L7Ae is a ribosomal protein from Bacillota, and it served here as the target for a nanobody (VHH). The site on it was a patch where helices, strands and loops met.

Target sequence: MDSKEKLLGTLGLCQRAGKLKSGEFAVLEAIRKKTAIMVIVSNDASDNTKKEFSDKCSYYKVPIYFYGTMDELGHAIGKDVRTSLAITDAGFAKTLIKNLLSEKSTEEM

Starting nanobody: EVQLLESGGGEVQPGGSLRLSCAASGFIFEISFMSWYRQAPGKQREWVSEISNLGTTKYAESVKGRFTISRDNAKNTLYLQMSSLRAEDTAVYYCAKHNAGSIDEDDYHWGQGTLVTVKP

Residues are numbered sequentially along each chain, not by an antibody scheme. All structures and binding effects described here were computed, and none was measured in an experiment.

The site centered on the target's stretch from Cys57 to Phe66, which ran from a helix through a loop (Lys61, Val62, Pro63) into a strand. It also took in Lys34, Ala36, Ile37 and a helical face bearing Lys94, Ile97 and Leu101. The starting nanobody met this surface with all three CDRs. Each variant was made from the parent sequence, meaning the best design at that point.

## Variant 1: F33Q

According to the prediction, F33Q made the binder worse at holding the target. In CDR1, Phe33 had rested against the target's Ser58, Lys61 and Val62. With glutamine, the nanobody could not be placed reliably, perhaps because a polar amide covered this loop less well than a nonpolar ring.

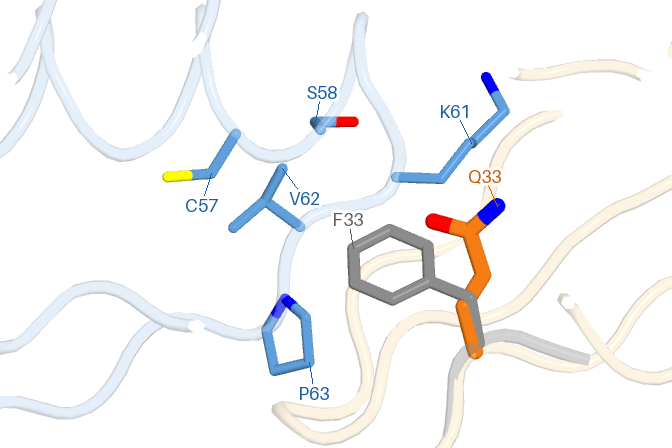
F33Q laid onto the parent's pose near target Ser58, Lys61 and Val62, with the old side chain gray, the new one orange and target residues blue. Dashes in these pictures mark polar contacts in a single prediction; some don't hold up in repeat predictions, and the text doesn't count them.

## Variant 2: A100P and S102A

With A100P and S102A engineered into CDR3, the target was predicted to find the binder a tighter partner. Ala100 had touched the target's Ile37 and Pro63, whereas Pro100 lay against Ile37 and Val62. Residue 102 only grazed target Tyr60 and Lys61, before and after. Elsewhere, binder Ile28 reached target Lys94 and binder Ile31 reached target Pro63, while binder Ile103 left target Tyr60.

Proline may have stiffened the loop in a useful shape, although neither mutation was tested alone. Both were carried forward.

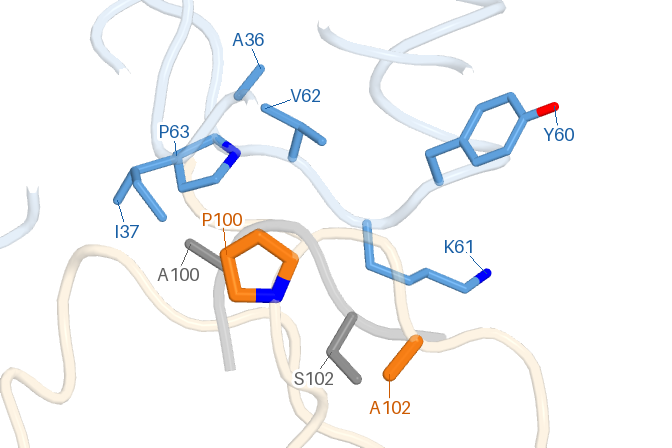
A100P and S102A beside target Ile37 and Tyr60 through Pro63.

## Variant 3: H98R

Once the binder took on H98R, its predicted engagement with the target was severely impaired. His98 in CDR3 had leaned on the target's Lys61, and the variant had no dependable pose. Arginine plausibly brought too much length and positive charge next to that lysine.

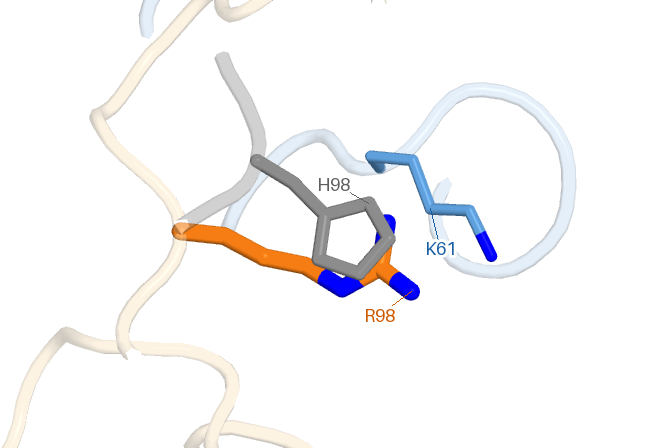
H98R beside target Lys61.

## Variant 4: P100R

Per the model, binding after P100R moved sharply downward relative to the parent sequence. Pro100 in CDR3 had fitted against the target's Ile37 and Val62. No convincing arrangement emerged with arginine, whose long, charged side chain probably suited this nonpolar spot poorly.

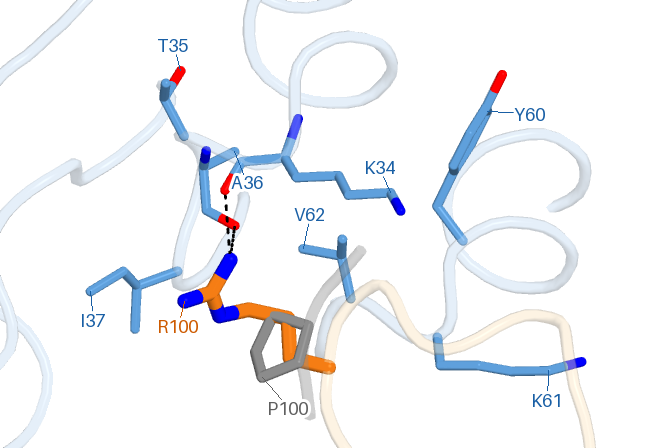
P100R among target residues including Lys34, Ile37 and Val62.

## Variant 5: L54T

Following L54T, the modelled complex was less stable. Leu54 in CDR2 had covered Ile64 and Phe66 on the target's strand. The variant's pose was uncertain, but threonine, being shorter and partly polar, likely could not supply the same hydrophobic cover.

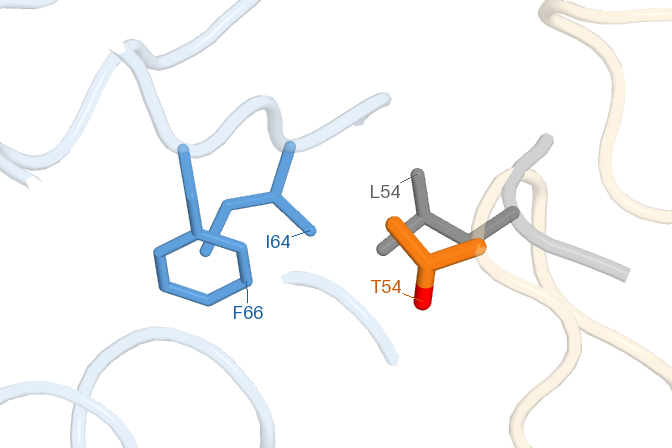
L54T beside target Ile64 and Phe66.

## Variant 6: F33Q and N53R

The prediction was that F33Q and N53R together made the binder far worse at holding the target. Asn53 in CDR2 had touched the target's Pro63 and hydrogen-bonded to the backbone of its Ile64, while binder Phe33 had covered the neighboring loop. No reliable pose remained. Since F33Q alone had cost less, arginine probably added harm, perhaps by forfeiting a hydrogen bond that needed a short side chain.

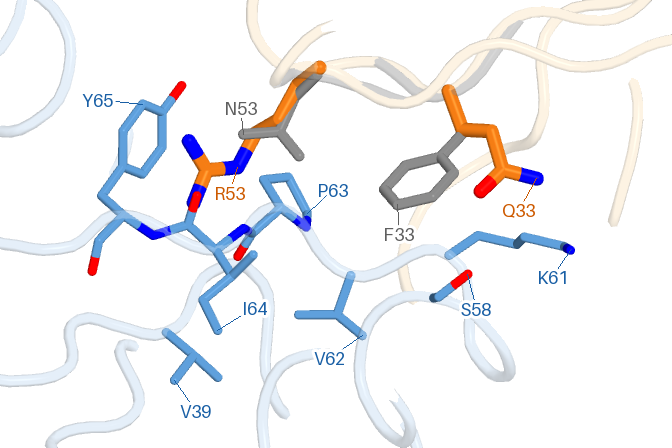
F33Q and N53R laid onto the parent's pose, near target Ser58 and Lys61 through Tyr65.

## Variant 7: I31L and P100A

With I31L and P100A built in, the binder was expected to be a looser partner for the target. Ile31 in CDR1 had contacted target Pro63 and Ile97, and Pro100 in CDR3 had contacted target Ile37 and Val62. The variant could not be positioned with confidence. Altered branching at 31, a more flexible CDR3, or both could have been responsible.

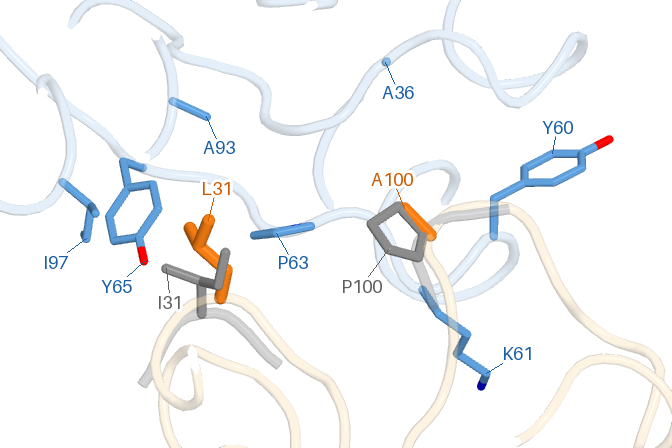
I31L and P100A near target Tyr60, Lys61, Pro63 and Ile97.

## Variant 8: F33L and L54W

When the binder acquired F33L and L54W, its computed engagement was greatly weakened. Phe33 had sat on the target's Ser58, Lys61 and Val62, and Leu54 on its Ile64 and Phe66, but the new contacts could not be established. Tryptophan may have been too bulky for the strand surface, though it was never tried alone.

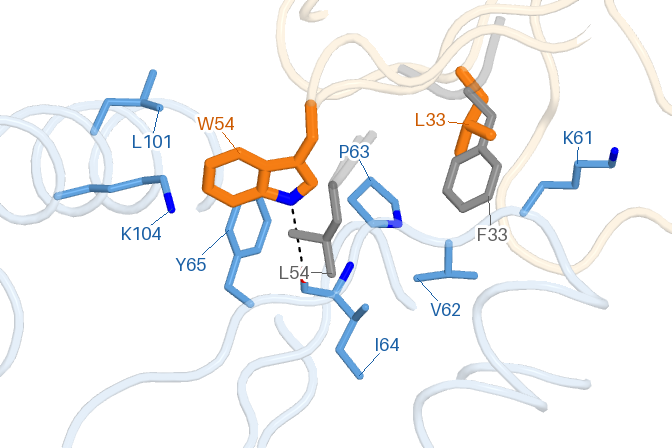
F33L and L54W near target Lys61 through Tyr65 and Leu101.

## Variant 9: I31M

In the model, I31M moved binding upward from the parent sequence. Met31 in CDR1 touched the same target residues as isoleucine had, Pro63 and Ile97, so the contacts alone did not explain the gain. A flexible, unbranched side chain may have fitted them more comfortably. The mutation was kept.

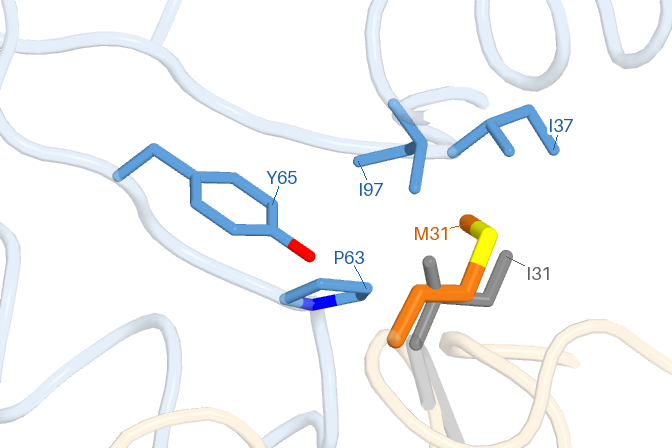
I31M with target Ile37, Pro63, Tyr65 and Ile97.

## Variant 10: E30M

After E30M, the complex was predicted to be about equally stable. Glu30 in CDR1 had lain against the target's Leu101, and methionine reached its Ile97 as well. However, binder Met31 lost touch with target Pro63, which may have offset the addition. Glu30 stayed.

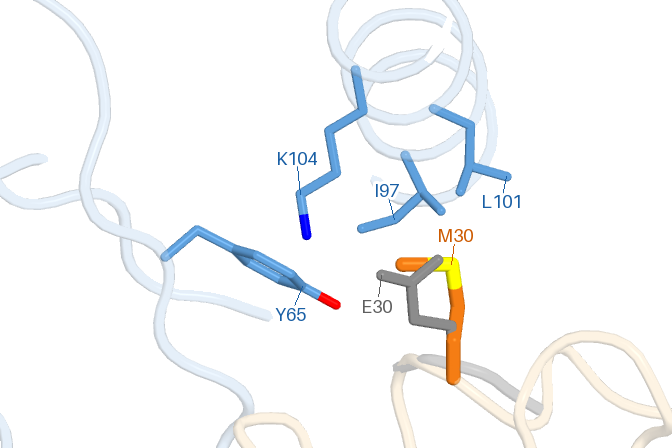
E30M with target Tyr65, Ile97, Leu101 and Lys104.

## Variant 11: N99S

According to the prediction, N99S made the binder better at holding the target. Asparagine and serine alike only brushed the target's Tyr60 and Lys61, leaving no clear explanation at the interface. The smaller residue may have eased the shape of CDR3. Ser99 joined the parent sequence.

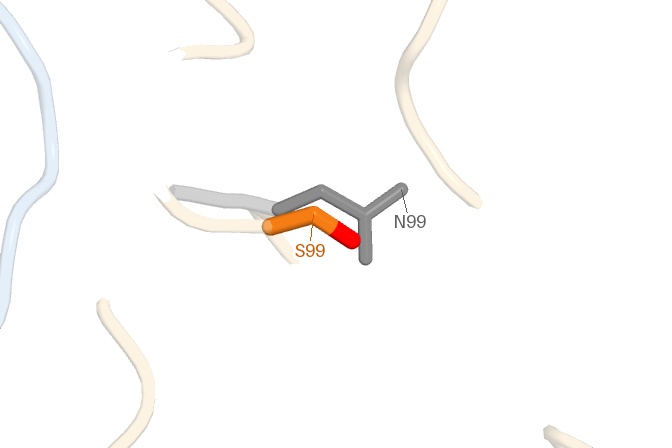
N99S, with no target residue near enough to be drawn.

## Variant 12: S52N

With S52N introduced, the target was predicted to find the binder a tighter partner. Neither residue at this CDR2 position made lasting contact with the target. The effect was presumably indirect, perhaps through support of the loop carrying the binder's Asn53 and Leu54. Asn52 was carried forward.

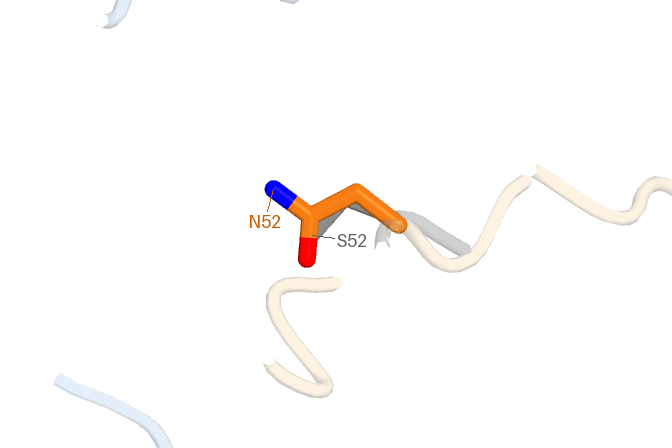
S52N, with no target residue in drawing range.

## Variant 13: S32V and F33L

When the binder took on S32V and F33L in CDR1, its predicted engagement was roughly preserved. Position 32 had no steady target contact in either form. Phe33 had by now been touching target Cys57, Ser58, Lys61 and Val62, whereas Leu33 met Lys61 and Pro63. Binder Met31 stopped packing against target Pro63, as did binder Glu50 against target Lys61. Leucine thus seemed tolerable in this pairing, but the parent sequence was unchanged.

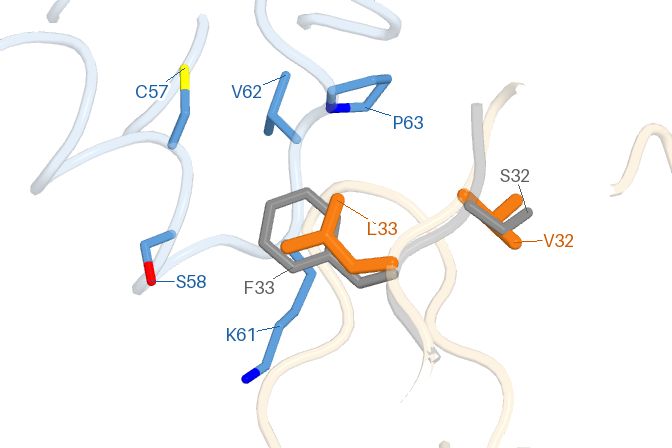
S32V and F33L near target Cys57, Ser58 and Lys61 through Pro63.

## Variant 14: S99T

Per the model, binding after S99T fell far below that of the parent sequence. Like serine, threonine only skimmed the target's Tyr60 and Lys61, but the binder's neighboring Pro100 came away from target Ile37. Branching close to the backbone, which both serine and asparagine lack, may have distorted CDR3.

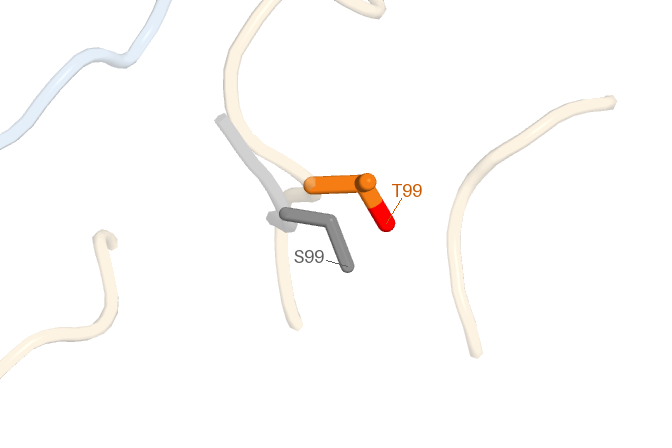
S99T, with no target residue close enough to show.

## Variant 15: A102R and I103G

Following A102R and I103G in CDR3, the computed complex was much less stable. Ala102 had lightly touched target Tyr60 and Lys61, and Ile103 had by this stage settled against target Tyr59 and Tyr60. Neither replacement held a steady contact.

Binder Gly101 also lost its backbone-to-backbone hydrogen bond with target Tyr60, and packing disappeared between binder Glu50 and target Lys61 and between binder Pro100 and target Ile37. Such widespread losses suggested that the pair had unseated the loop.

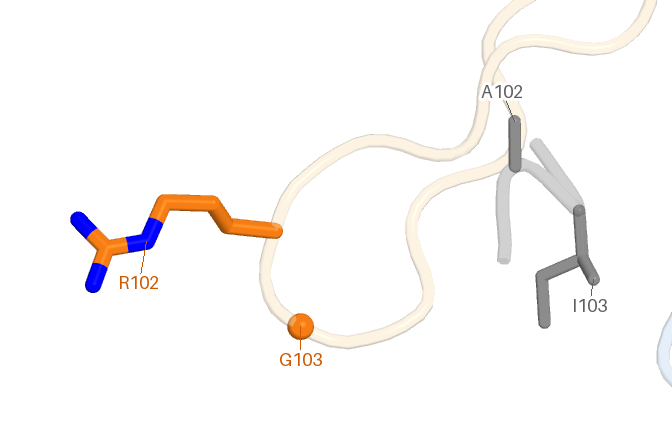
A102R and I103G, with the parent laid onto the new pose and no target residue near enough to be drawn.

## Variant 16: F33L and D107E

F33L with D107E was predicted to make the binder better at holding the target. Leu33 again kept target Lys61 and exchanged Cys57, Ser58 and Val62 for Pro63, while binder Glu50 stopped packing against that lysine. Position 107 in CDR3 had no steady target contact before or after.

The contacts did not account for the improvement, and neither mutation could be credited alone. Both entered the parent sequence.

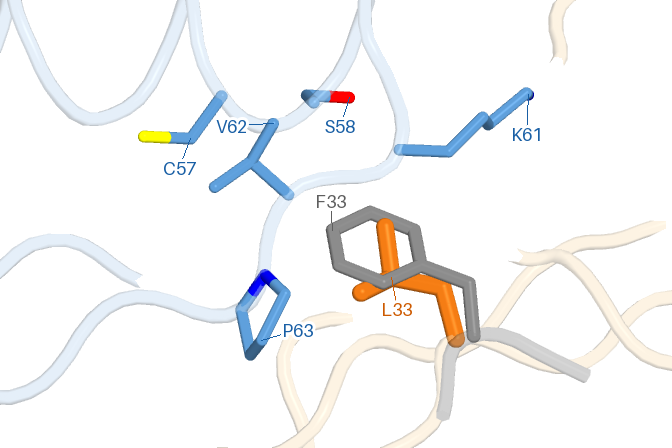
F33L beside target Cys57, Ser58, Lys61, Val62 and Pro63.

## Variant 17: L33Y and I103Y

With L33Y and I103Y engineered in, the target was expected to find the binder a far looser partner. Leu33 had rested on target Lys61 and Pro63, and Ile103 on target Tyr59 and Tyr60. No trustworthy pose was found. Since phenylalanine had fitted at 33, the trouble may have been the added hydroxyl there, the extra bulk at 103, or both.

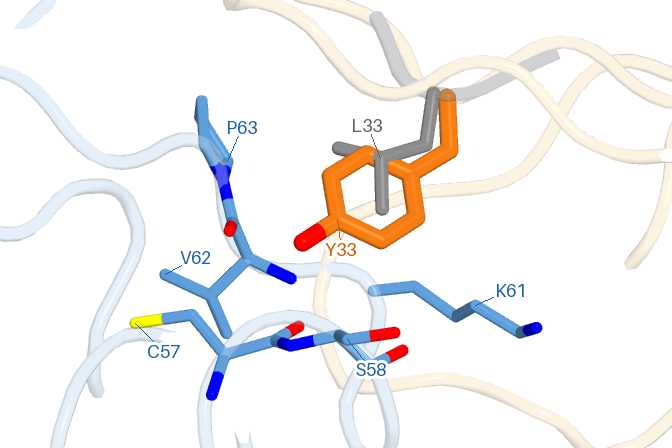
L33Y laid onto the parent's pose, near target Cys57, Ser58 and Lys61 through Pro63.

## Variant 18: I28L and E30L

After the binder took on I28L and E30L in CDR1, its modelled engagement stayed about the same. Leu28 gave up isoleucine's contact with target Lys94, while Leu30 touched target Leu101 just as glutamate had. This part of the interface appeared forgiving, and neither mutation was kept.

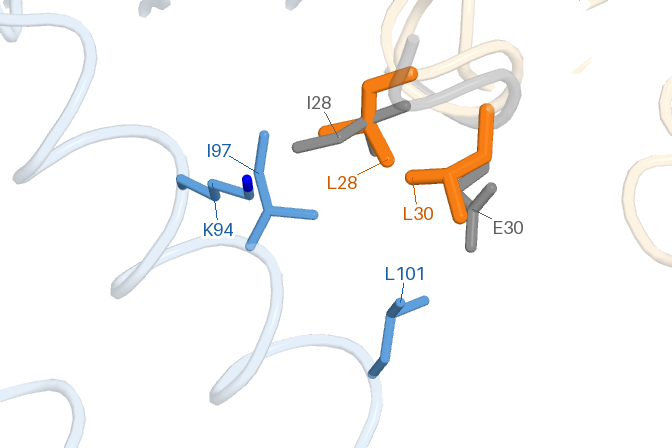
I28L and E30L with target Lys94, Ile97 and Leu101.

## Variant 19: I103S

In the model, I103S sent binding steeply downward from the parent sequence. Ile103 in CDR3 had nestled against the target's Tyr59 and Tyr60, and with serine the binder had no reliable placement. This single mutation suggested that the tyrosines needed a substantial nonpolar partner.

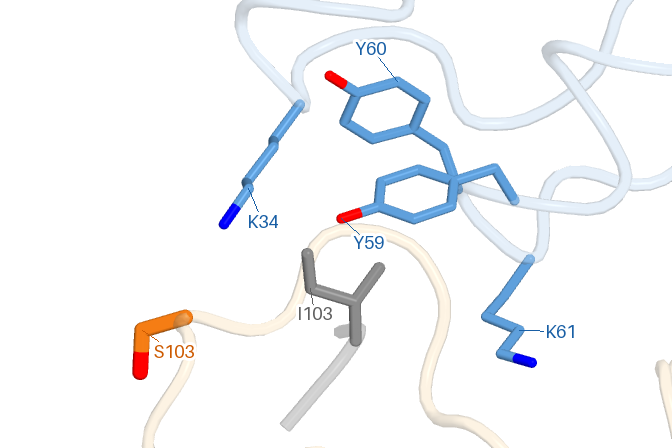
I103S laid onto the parent's pose, near target Lys34, Tyr59, Tyr60 and Lys61.

## The resulting design

The best design overall was variant 16, predicted to bind far better than the starting nanobody. It carried I31M, F33L, S52N, N99S, A100P, S102A and D107E.

Final sequence: EVQLLESGGGEVQPGGSLRLSCAASGFIFEMSLMSWYRQAPGKQREWVSEINNLGTTKYAESVKGRFTISRDNAKNTLYLQMSSLRAEDTAVYYCAKHSPGAIDEDEYHWGQGTLVTVKP

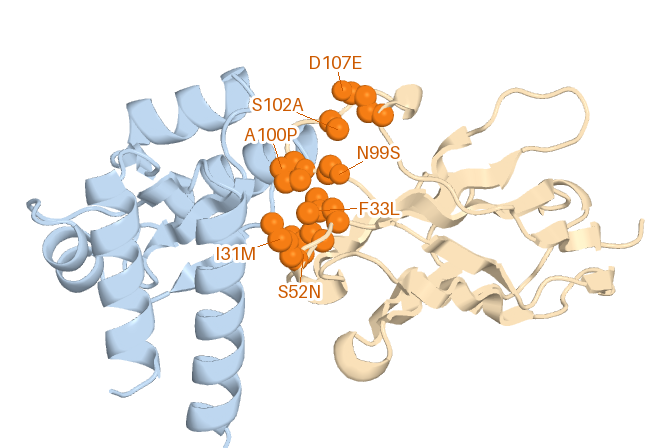
The whole final complex, with the target pale blue, the binder pale orange and side chains that differ from the start as orange spheres.

The predictions favored a binder with nonpolar side chains around the target's central loop. Met31 lay on target Ile97, Leu33 on target Lys61 and Pro63, Leu54 on target Ile64 and Phe66, Pro100 on target Ile37 and Val62, and Ile103 on target Tyr59 and Tyr60. Phenylalanine also served at 33.

Polar binder residues completed the confidently modelled interface. Glu50 formed a salt bridge with target Lys61, and His98 rested against the same lysine. Asn53 and Gly101 hydrogen-bonded to the target backbone at Ile64 and Tyr60, respectively, and binder Lys58 to target Ser58. Of these, Glu50, Lys58 and Gly101 were never varied. Away from close contact, the predictions preferred Asn52 and Ser99, while binder positions 28 and 30 tolerated the substitutions tried.

The changes to avoid in the binder, by these predictions, were arginine at 98 or 100, threonine at 99, and smaller polar replacements at 33, 54 or 103. Arg53, Trp54, Arg102, Gly103, Leu31 and tyrosine at 33 or 103 were also suspect, although each fared poorly only as part of a pair.